The target is the rhodanese domain of Arabidopsis thaliana thiosulfate/3-mercaptopyruvate sulfurtransferase 2.

Target sequence: EDKTYQHIDARSKARFDGIAPEPWKGLPSGHIPGSKCVPFPLMFDSSQTLLPAEELKKQFEQEDISLDSPIAASCGTGVTACILALGLYRLGKTNVAIYDGSWTEWATAPNLPIV

Starting binder sequence: QPRYIPPSAEAFLDTAIEMAKRKIEKFRGLGEKEYAKEAIFGYRLFKNIKDRYGEKNFPHNVSVDSKILKEYQ

The predicted pose of the binder on its target:
């Protein structure tokens, strides 16, 4: 059977919604269908320290992301998605998948849906 | 295909740092300066965490240099 991943996107909401362009000239704007936007700066407080576990949990729960089910993270390049994985690791969630190619790969592939 | 984040703190930080280095080289080679900047930001972030706290401190009380986060914006 197919695994069902909850997909989270570490990019800004503006890029996720397609309101701000991607930095790559000509790359389509938007996001992967079904993904949830959790911009990576939400993992830190105003003193730029990683949030306590309770507050991190709230960030993911606000997007209806269950920590008991598989999670995959992406961003533009895959790198800032690792920041979401850091937050999840602090919550005890291991085995977070990183979509290495992220938006740059998805948006350039033929016939992949975009919203 | 997704890549899994290793369960140990040492392996996680090393994986994130290596990924960032690969992406810096990739996007510089493509002339995509803004994506290279994103990868450089991630590299500096994870390197800073590793250098300041060591593998034994991760993920306990992680903090990030405020200048690094400000420079992202």
């Amino acid at each position: 059977e197919d695994k069902t991943y909850q997909h989270i996107d570490a990019r800004s909401k503006a890029r996720f919604d397609g309101i701000a362009p991607e930095p790559w000239k000509g790359l389509p704007s938007g996001h992967i269908p079904g993904s949830k936007c959790v911009p990576f700066p939400l993992m830190f407080d105003s003193s730029q320290t990683l949030l306590p576990a309770e507050e991190l949990k709230k960030q993911f729960e606000q997007e209806d992301i269950s920590l008991d089910s598989p999670i995959a993270a992406s961003c533009g390049t895959g790198v800032t998605a690792c920041i979401l994985a850091l937050g999840l690791y602090r919550l005890g969630k291991t085995n977070v998948a990183i979509y290495d190619g992220s938006w740059t790969e998805w948006a350039t592939a033929p016939n992949l849906p975009i919203v | 295909q997704p890549r899994y984040i290793p369960p140990s703190a040492e392996a996680f930080l090393d994986t994130a740092i290596e990924m960032a280095k690969r992406k810096i080289e990739k996007f510089r080679g493509l002339g995509e300066k803004e994506y290279a900047k994103e990868a450089i930001f991630g590299y500096r972030l994870f390197k800073n965490i590793k250098d300041r706290y060591g593998e034994k401190n991760f993920p306990h009380n992680v903090s990030v240099d405020s200048k690094i986060l400000k420079e992202y914006q």

All structures and binding outcomes described here are computed predictions, not measurements.

## Step 1: Positions 4 and 32

The binder's Tyr4 hydrogen-bonds to target Lys3 and Tyr5 and touches Asn95 and Ala97, while its Glu32 rests on target Trp24. What follows from Tyr4 to Phe with Glu32 to Asp?

Result: Predicted binding is about the same, so the starting design remains the incumbent, the best so far. Phe4 keeps only the Asn95 contact, and Asp32 still reaches Trp24. The lost hydrogen bonds seem dispensable here.

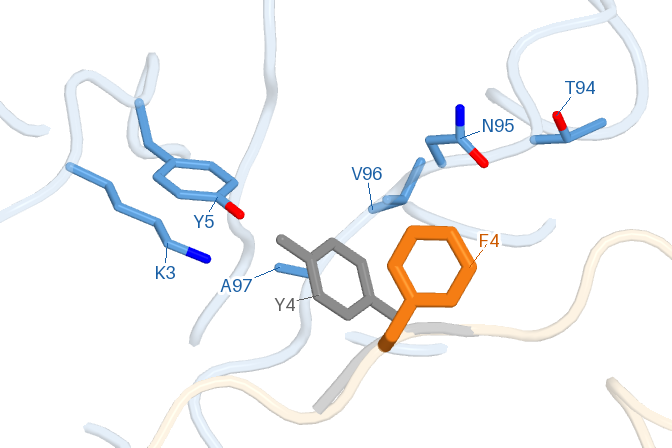
Tyr4 to Phe near target Lys3, Tyr5 and Asn95, with the old side chain gray, the new one orange and target residues blue. Only one of the repeated predictions is pictured each time, with dashes for its possible hydrogen bonds; only those that persist from model to model count as bonds in the text.

## Step 2: Position 3

Binder Arg3, in a loop, shares a backbone hydrogen bond with target Ile98. How does Arg3 to His fare?

Result: Expected affinity hardly moves, and the incumbent stays. His3 lies against target Ala97 and Tyr99. The bond to Ile98 passes to binder Tyr4, while binder Ile5 loses its bond to target Val96, suggesting that this segment can shift its pairing at little cost.

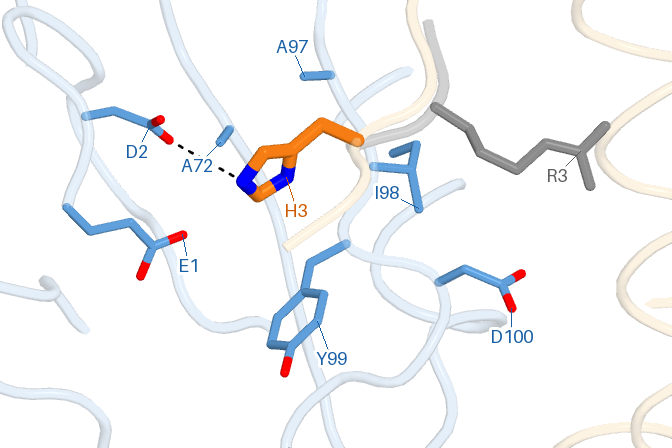
Arg3 to His beside target Ala97, Ile98 and Tyr99.

## Step 3: Position 38

Glu38, in the binder's second helix, touches and hydrogen-bonds to target Thr80. What does Glu38 to Asp do?

Result: Binding is predicted to be essentially unchanged, and Glu38 is retained. The shorter acid only grazes target Arg15 and Val79, so the Thr80 hydrogen bond appears to matter little.

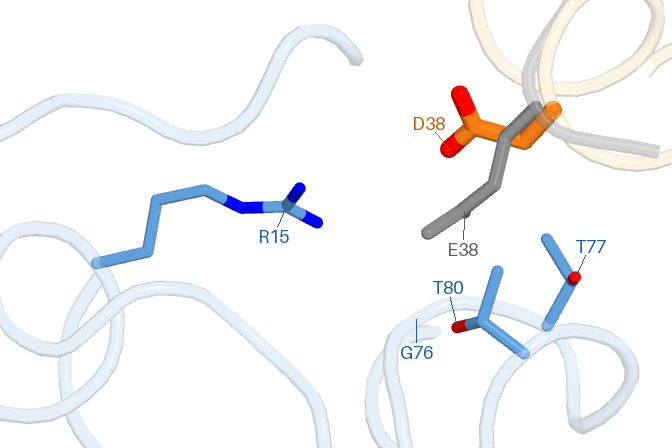
Glu38 to Asp near target Arg15 and Thr80.

## Step 4: Positions 4 and 46

Binder Tyr4 hydrogen-bonds to target Lys3 and Tyr5, and Phe46, in the binder's second helix, sits against target Cys82 and Ile83. What comes of Tyr4 to Phe with Phe46 to Asp?

Result: The pair is predicted to diminish binding greatly and is dropped. No reliable bound arrangement emerges. Since Phe4 is tolerated in step 1, the likelier cause is Asp46, which would put a charge against a nonpolar patch.

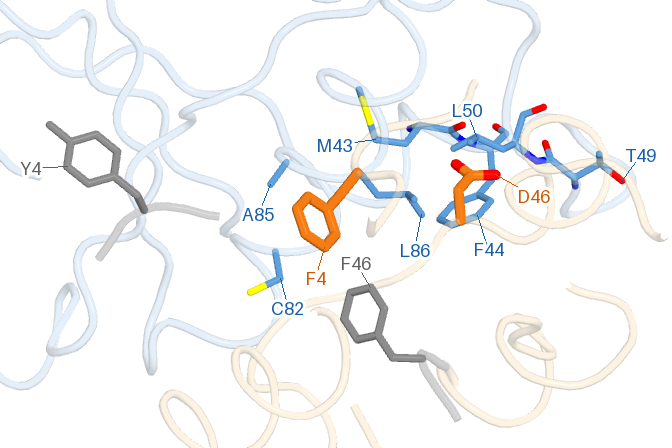
The variant with Tyr4 to Phe and Phe46 to Asp, laid onto the earlier pose, with target Phe44, Cys82 and Leu86.

## Step 5: Positions 19 and 46

Met19, in the binder's first helix, contacts target Gly78, Val79, Cys82 and Ile98, and binder Phe46 meets target Cys82 and Ile83. How do Met19 to Ile and Phe46 to Tyr fare together?

Result: They are predicted to boost binding, and both enter the incumbent. Ile19 touches Val79 and Ile98. Tyr46 keeps the ring's contacts and adds hydrogen bonds to the target backbone at Val79 and Ile83. Those bonds may explain the gain, but neither substitution is tested alone, and binder Arg3 and Tyr4 also find new partners in target Asp100 and His7.

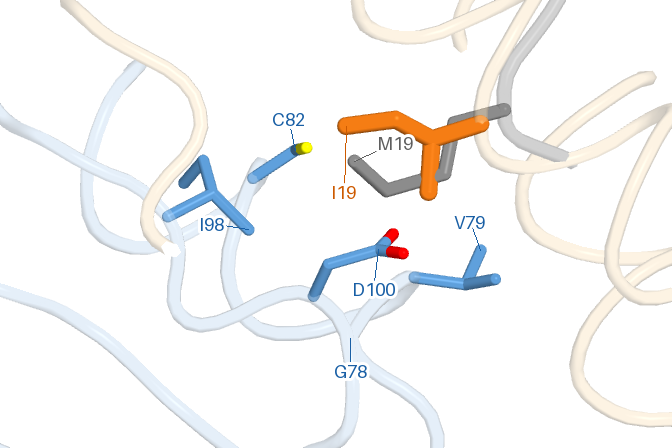
Met19 to Ile among target Val79, Cys82 and Ile98.

## Step 6: Position 32

The binder's loop residue Glu32 leans on target Trp24. What does Glu32 to Asp do by itself?

Result: It is expected to reduce affinity, so Glu32 stays. Asp32 scarcely reaches Trp24, and binder Leu30 loses contact with that ring too. Shorter reach may be responsible, though the effect seems to depend on context, since Asp32 holds the contact in step 1.

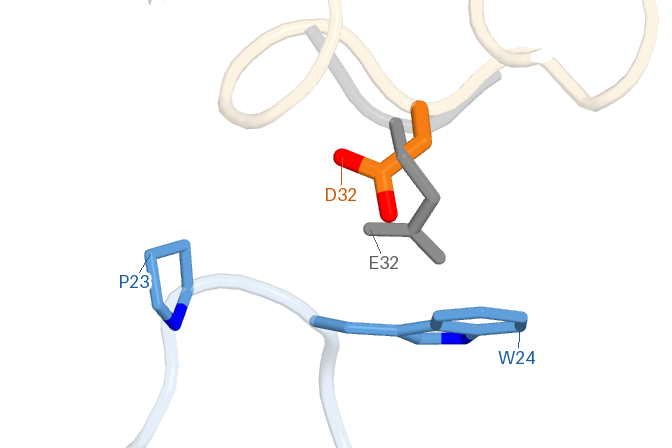
Glu32 to Asp beside target Pro23 and Trp24.

## Step 7: Positions 46 and 60

Binder Tyr46 contacts target Cys82 and Ile83 and bonds to the nearby target backbone, while the backbone of binder His60 bonds to target Arg90. What happens with Tyr46 to Ile and His60 to Glu?

Result: Predicted binding diminishes sharply, and neither is kept. Ile46 only brushes target Val79, Cys82 and Ile83, and Glu60 hardly meets Arg90 despite their opposite charges. Losing the tyrosine's ring and hydroxyl is a plausible cause, though Glu60 may contribute.

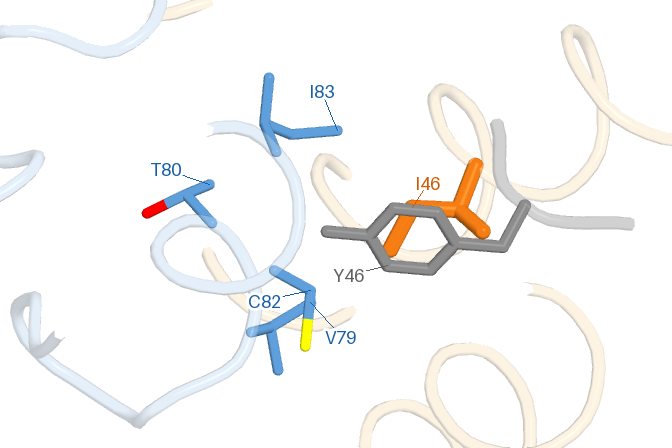
Tyr46 to Ile near target Val79, Cys82 and Ile83.

## Step 8: Position 9

Ala9, in the loop before the binder's first helix, touches target Tyr89 and Thr94. What is the effect of Ala9 to Arg?

Result: This substitution is expected to enhance affinity and joins the incumbent. Arg9 lies against Tyr89 and hydrogen-bonds to its backbone. Arginine probably suits the site because it combines a long stem for packing with a tip that donates hydrogen bonds.

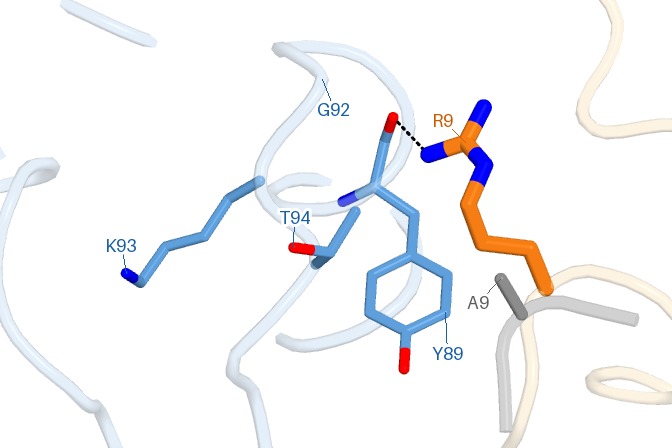
Ala9 to Arg beside target Tyr89 and Thr94.

## Step 9: Positions 20 and 45

On the binder's first two helices, Ala20 touches target Val79 and Leu45 touches target Ile83. Where do Ala20 to Glu and Leu45 to Met lead?

Result: A large reduction in affinity is predicted, and the incumbent stands. The complex is too uncertain for its contacts to be read. A larger, charged residue facing nonpolar Val79 looks more disruptive than methionine replacing leucine, but the effects are not separated.

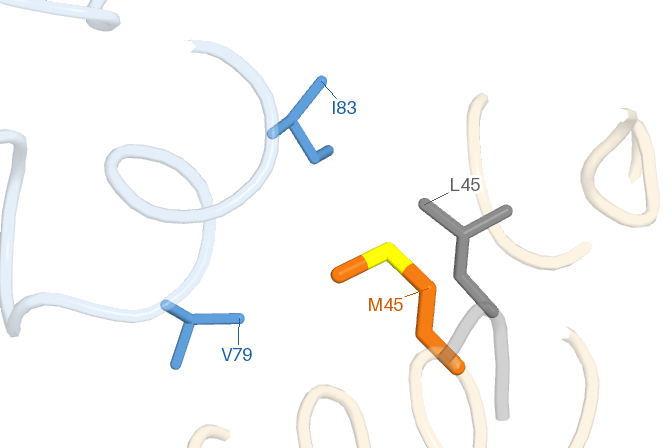
Leu45 to Met near target Val79 and Ile83.

## Step 10: Positions 27 and 61

Phe27, in the binder's first helix, nestles against target Trp24, Thr77 and Thr104, whereas binder Asn61 only skims target Thr49 and Arg90. What about Phe27 to Val with Asn61 to Met?

Result: Together they are predicted to diminish binding severely and are discarded. The binder cannot be placed with confidence. Valine may be too small to span the ring's site, although a cost from Met61 cannot be excluded.

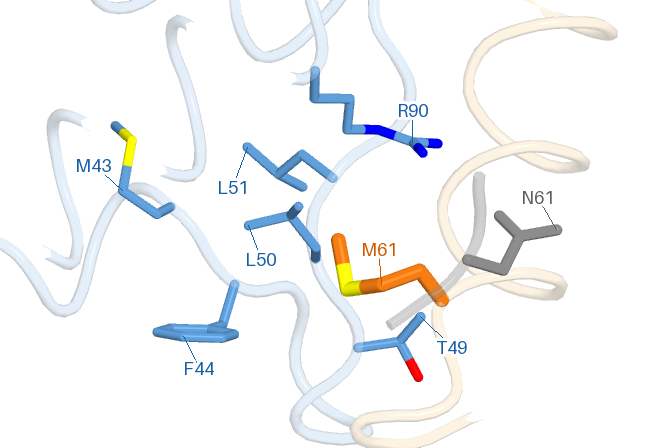
Asn61 to Met, with the variant laid onto the earlier pose, near target Thr49, Leu50 and Arg90.

## Step 11: Position 38

In the incumbent, Glu38 rests against target Thr80. How does Glu38 to Leu compare?

Result: Expected affinity falls steeply, so Glu38 remains. There is no dependable model of the new contacts. Because aspartate is tolerated in step 3, the position may need an acidic or at least polar group, perhaps owing to nearby target Arg15.

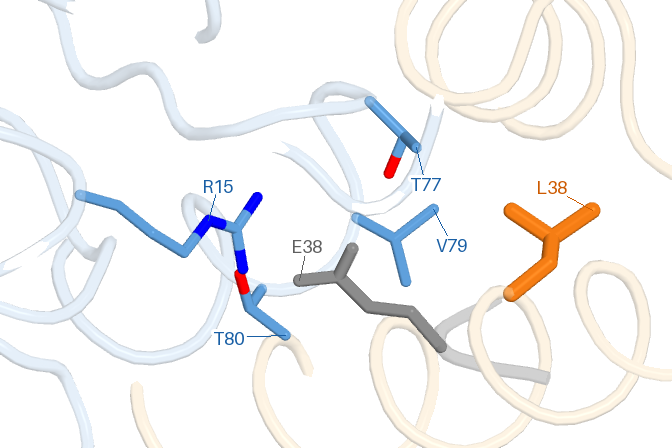
Glu38 to Leu, with the variant laid onto the earlier pose, near target Arg15 and Thr80.

## Step 12: Positions 12 and 27

In the binder's first helix, Phe12 contacts target Cys82, Ala85, Leu86 and Tyr89, and Phe27 contacts target Trp24, Thr77 and Thr104. What do Phe12 to Tyr and Phe27 to Tyr bring?

Result: The pair is expected to reduce affinity and is set aside. Tyr12 hydrogen-bonds to the backbone of Cys82 and Leu86, while Tyr27 bonds to Thr104 but leaves Trp24. The new bonds may not repay the lost packing and the cost of stripping water from the hydroxyls.

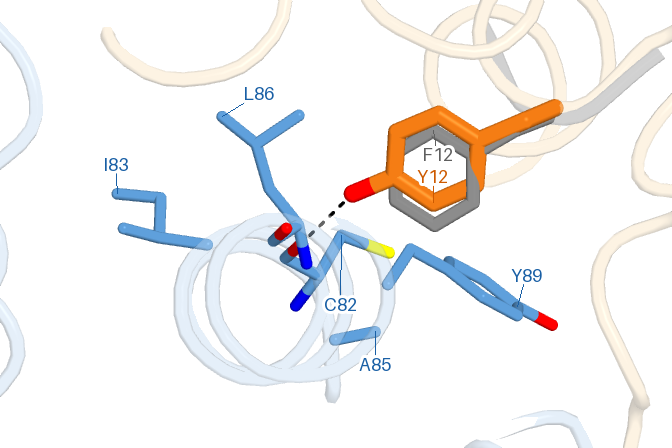
Phe12 to Tyr among target Cys82, Ala85, Leu86 and Tyr89.

## Step 13: Position 7

The binder's loop residue Pro7 touches target Ile98 and bonds through its backbone to target Tyr89. What does Pro7 to Leu change?

Result: Predicted binding stays about level, and the incumbent is unchanged. Leu7 contacts target Cys82 and Ile98 and pairs with the backbone of target Val96. Losses elsewhere, including binder Phe12's contact with Cys82, may offset these gains.

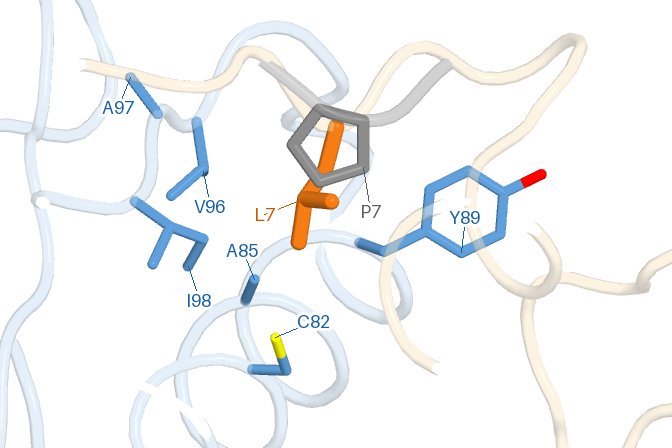
Pro7 to Leu near target Cys82, Val96 and Ile98.

## Step 14: Positions 7 and 69

Binder Pro7 still meets target Tyr89 and Ile98, and Leu69, in the binder's third helix, touches target Gln48. What follows from Pro7 to Met with Leu69 to Phe?

Result: A boost in binding is predicted, and both are carried forward. Met7 touches target Cys82 and Ile98 and pairs with the Val96 backbone, while Phe69 keeps Gln48 and reaches target Phe44. Since Leu7 has the same partners as Met7 without a gain, the added aromatic contact is an appealing explanation, though it is not isolated.

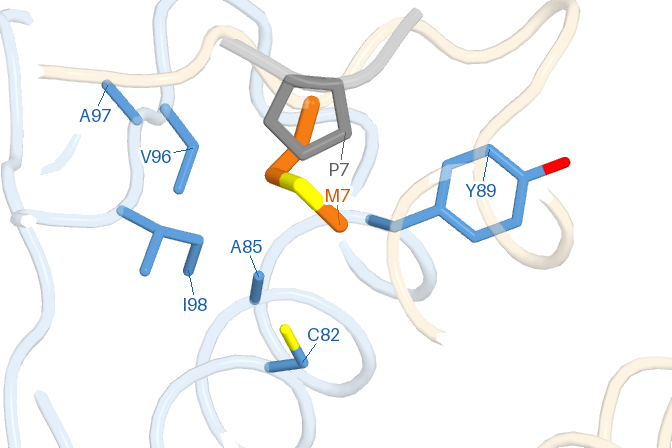
Pro7 to Met near target Cys82, Val96 and Ile98.

## Step 15: Positions 9 and 22

Binder Arg9 now simply rests on target Tyr89, and Arg22, in the binder's first helix, forms a salt bridge with target Asp100. How do Arg9 to Leu and Arg22 to Pro fare?

Result: They are expected to reduce affinity greatly, so both arginines stay. Leu9 bonds to Tyr89 through its backbone, and Pro22 has no consistent partner. Proline removes the salt bridge and probably distorts the helix, though Leu9 may share the blame.

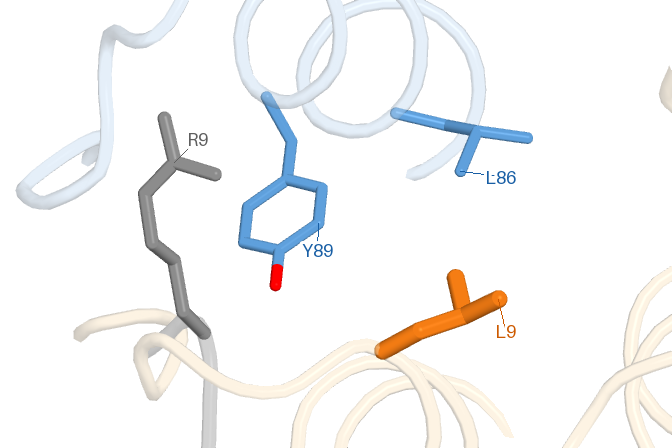
Arg9 to Leu, with the old binder laid onto the new pose, beside target Leu86 and Tyr89.

## Step 16: Positions 6 and 9

Pro6, in the binder's strand, makes only glancing contact with target Val96 and Ala97, while binder Arg9 lies on target Tyr89. What comes of Pro6 to Tyr with Arg9 to Ile?

Result: The combination is predicted to diminish binding and is not adopted. Tyr6 hydrogen-bonds to target Tyr5 and touches Ala97, and Ile9 still meets Tyr89. However, binder Tyr4 loses its bond to target His7 and binder Ile19 leaves target Ile98, which may outweigh the additions.

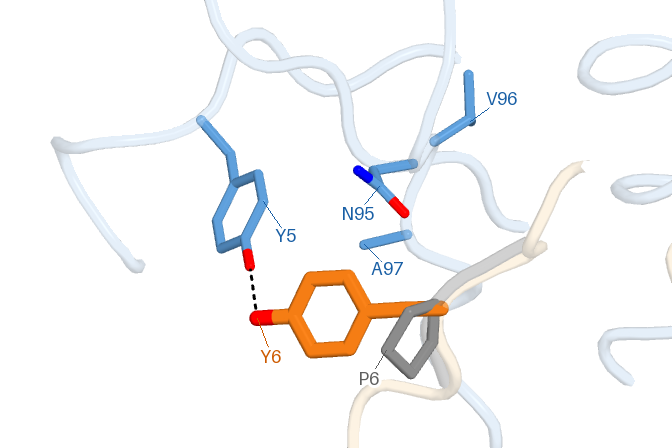
Pro6 to Tyr beside target Tyr5, Val96 and Ala97.

## Step 17: Position 27

Binder Phe27 spans target Trp24, Thr77 and Thr104. What does Phe27 to Asp do?

Result: Affinity is expected to drop, and Phe27 is retained. Asp27 makes no lasting contact with the target. A short, charged side chain apparently cannot replace the broad nonpolar ring, a reading consistent with the valine and tyrosine variants.

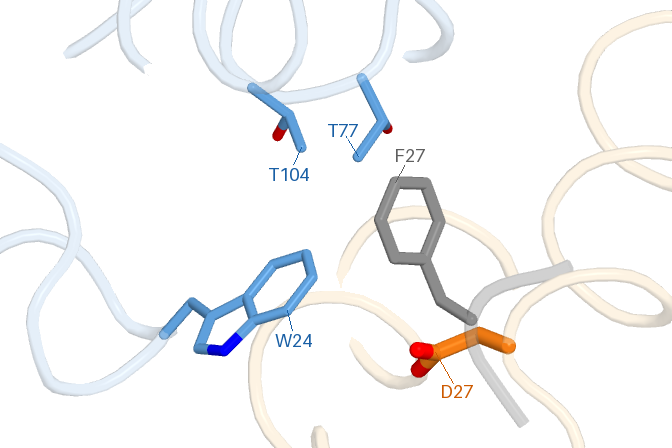
Phe27 to Asp near target Trp24, Thr77 and Thr104.

## Step 18: Positions 16 and 35

Binder Ala16 touches target Cys82, and Tyr35, in the binder's second helix, hydrogen-bonds to target Glu22 and contacts Pro23, Trp24, Thr77 and Thr104. What happens with Ala16 to Ser and Tyr35 to Glu?

Result: Little change in binding is predicted, and the incumbent holds. Ser16 still touches Cys82. Glu35 keeps Trp24 and Thr77 and bonds to the Trp24 backbone, which may compensate for the missing ring.

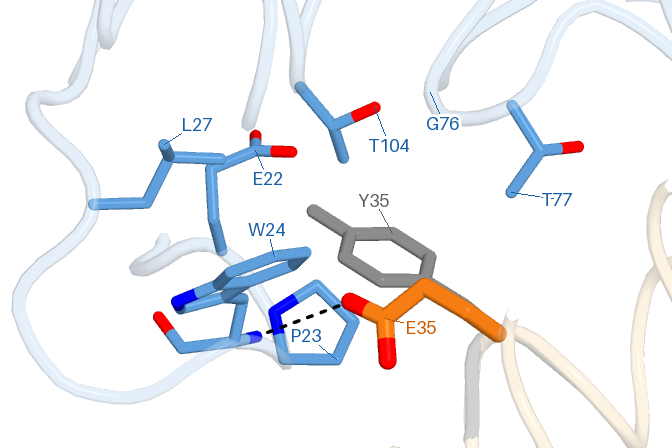
Tyr35 to Glu among target Glu22, Pro23, Trp24 and Thr77.

## What the target favors

The best design comes from step 14 and is predicted to bind far better than the start. It carries Pro7 to Met, Ala9 to Arg, Met19 to Ile, Phe46 to Tyr and Leu69 to Phe.

Final sequence: QPRYIPMSREAFLDTAIEIAKRKIEKFRGLGEKEYAKEAIFGYRLYKNIKDRYGEKNFPHNVSVDSKIFKEYQ

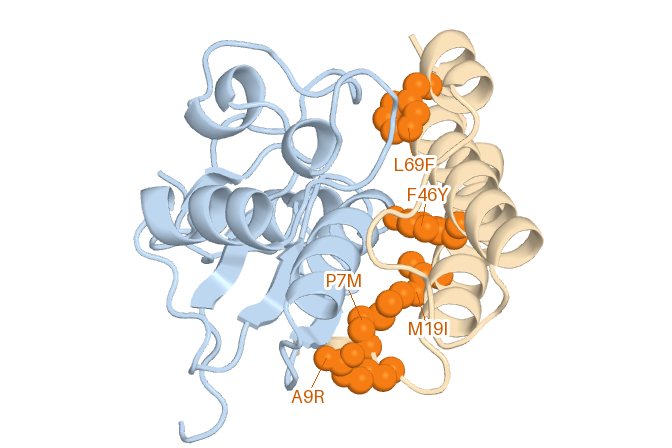
The final complex, with the target pale blue, the binder pale orange and side chains that differ from the start as orange spheres.

The predictions favor mostly nonpolar cover for the target helix from Val79 to Tyr89, supplied by binder Met7, Phe12, Ile19, Ala20, Leu45 and Tyr46, whose hydroxyl also reaches the target backbone. They favor arginine at binder position 9 against target Tyr89, and phenylalanine at positions 27 and 69 against target Trp24 and Phe44, respectively.

Around this core, the favored design keeps glutamate at positions 32 and 38, salt bridges from Arg22 and Lys23 to target Asp100, and backbone pairing along target Val96 to Asp100 and at target Gln48 and Leu50. Binder positions 3, 4, 16 and 35 appear more forgiving.

Single substitutions argue for avoiding aspartate at binder position 27, leucine at 38 and, in some contexts, aspartate at 32. Paired substitutions warn, less specifically, against acids at 20 or 46, losing the ring at 27 or 46, added hydroxyls at 12 and 27, and proline at 22. Extra hydrogen bonds alone do not ensure stronger predicted binding.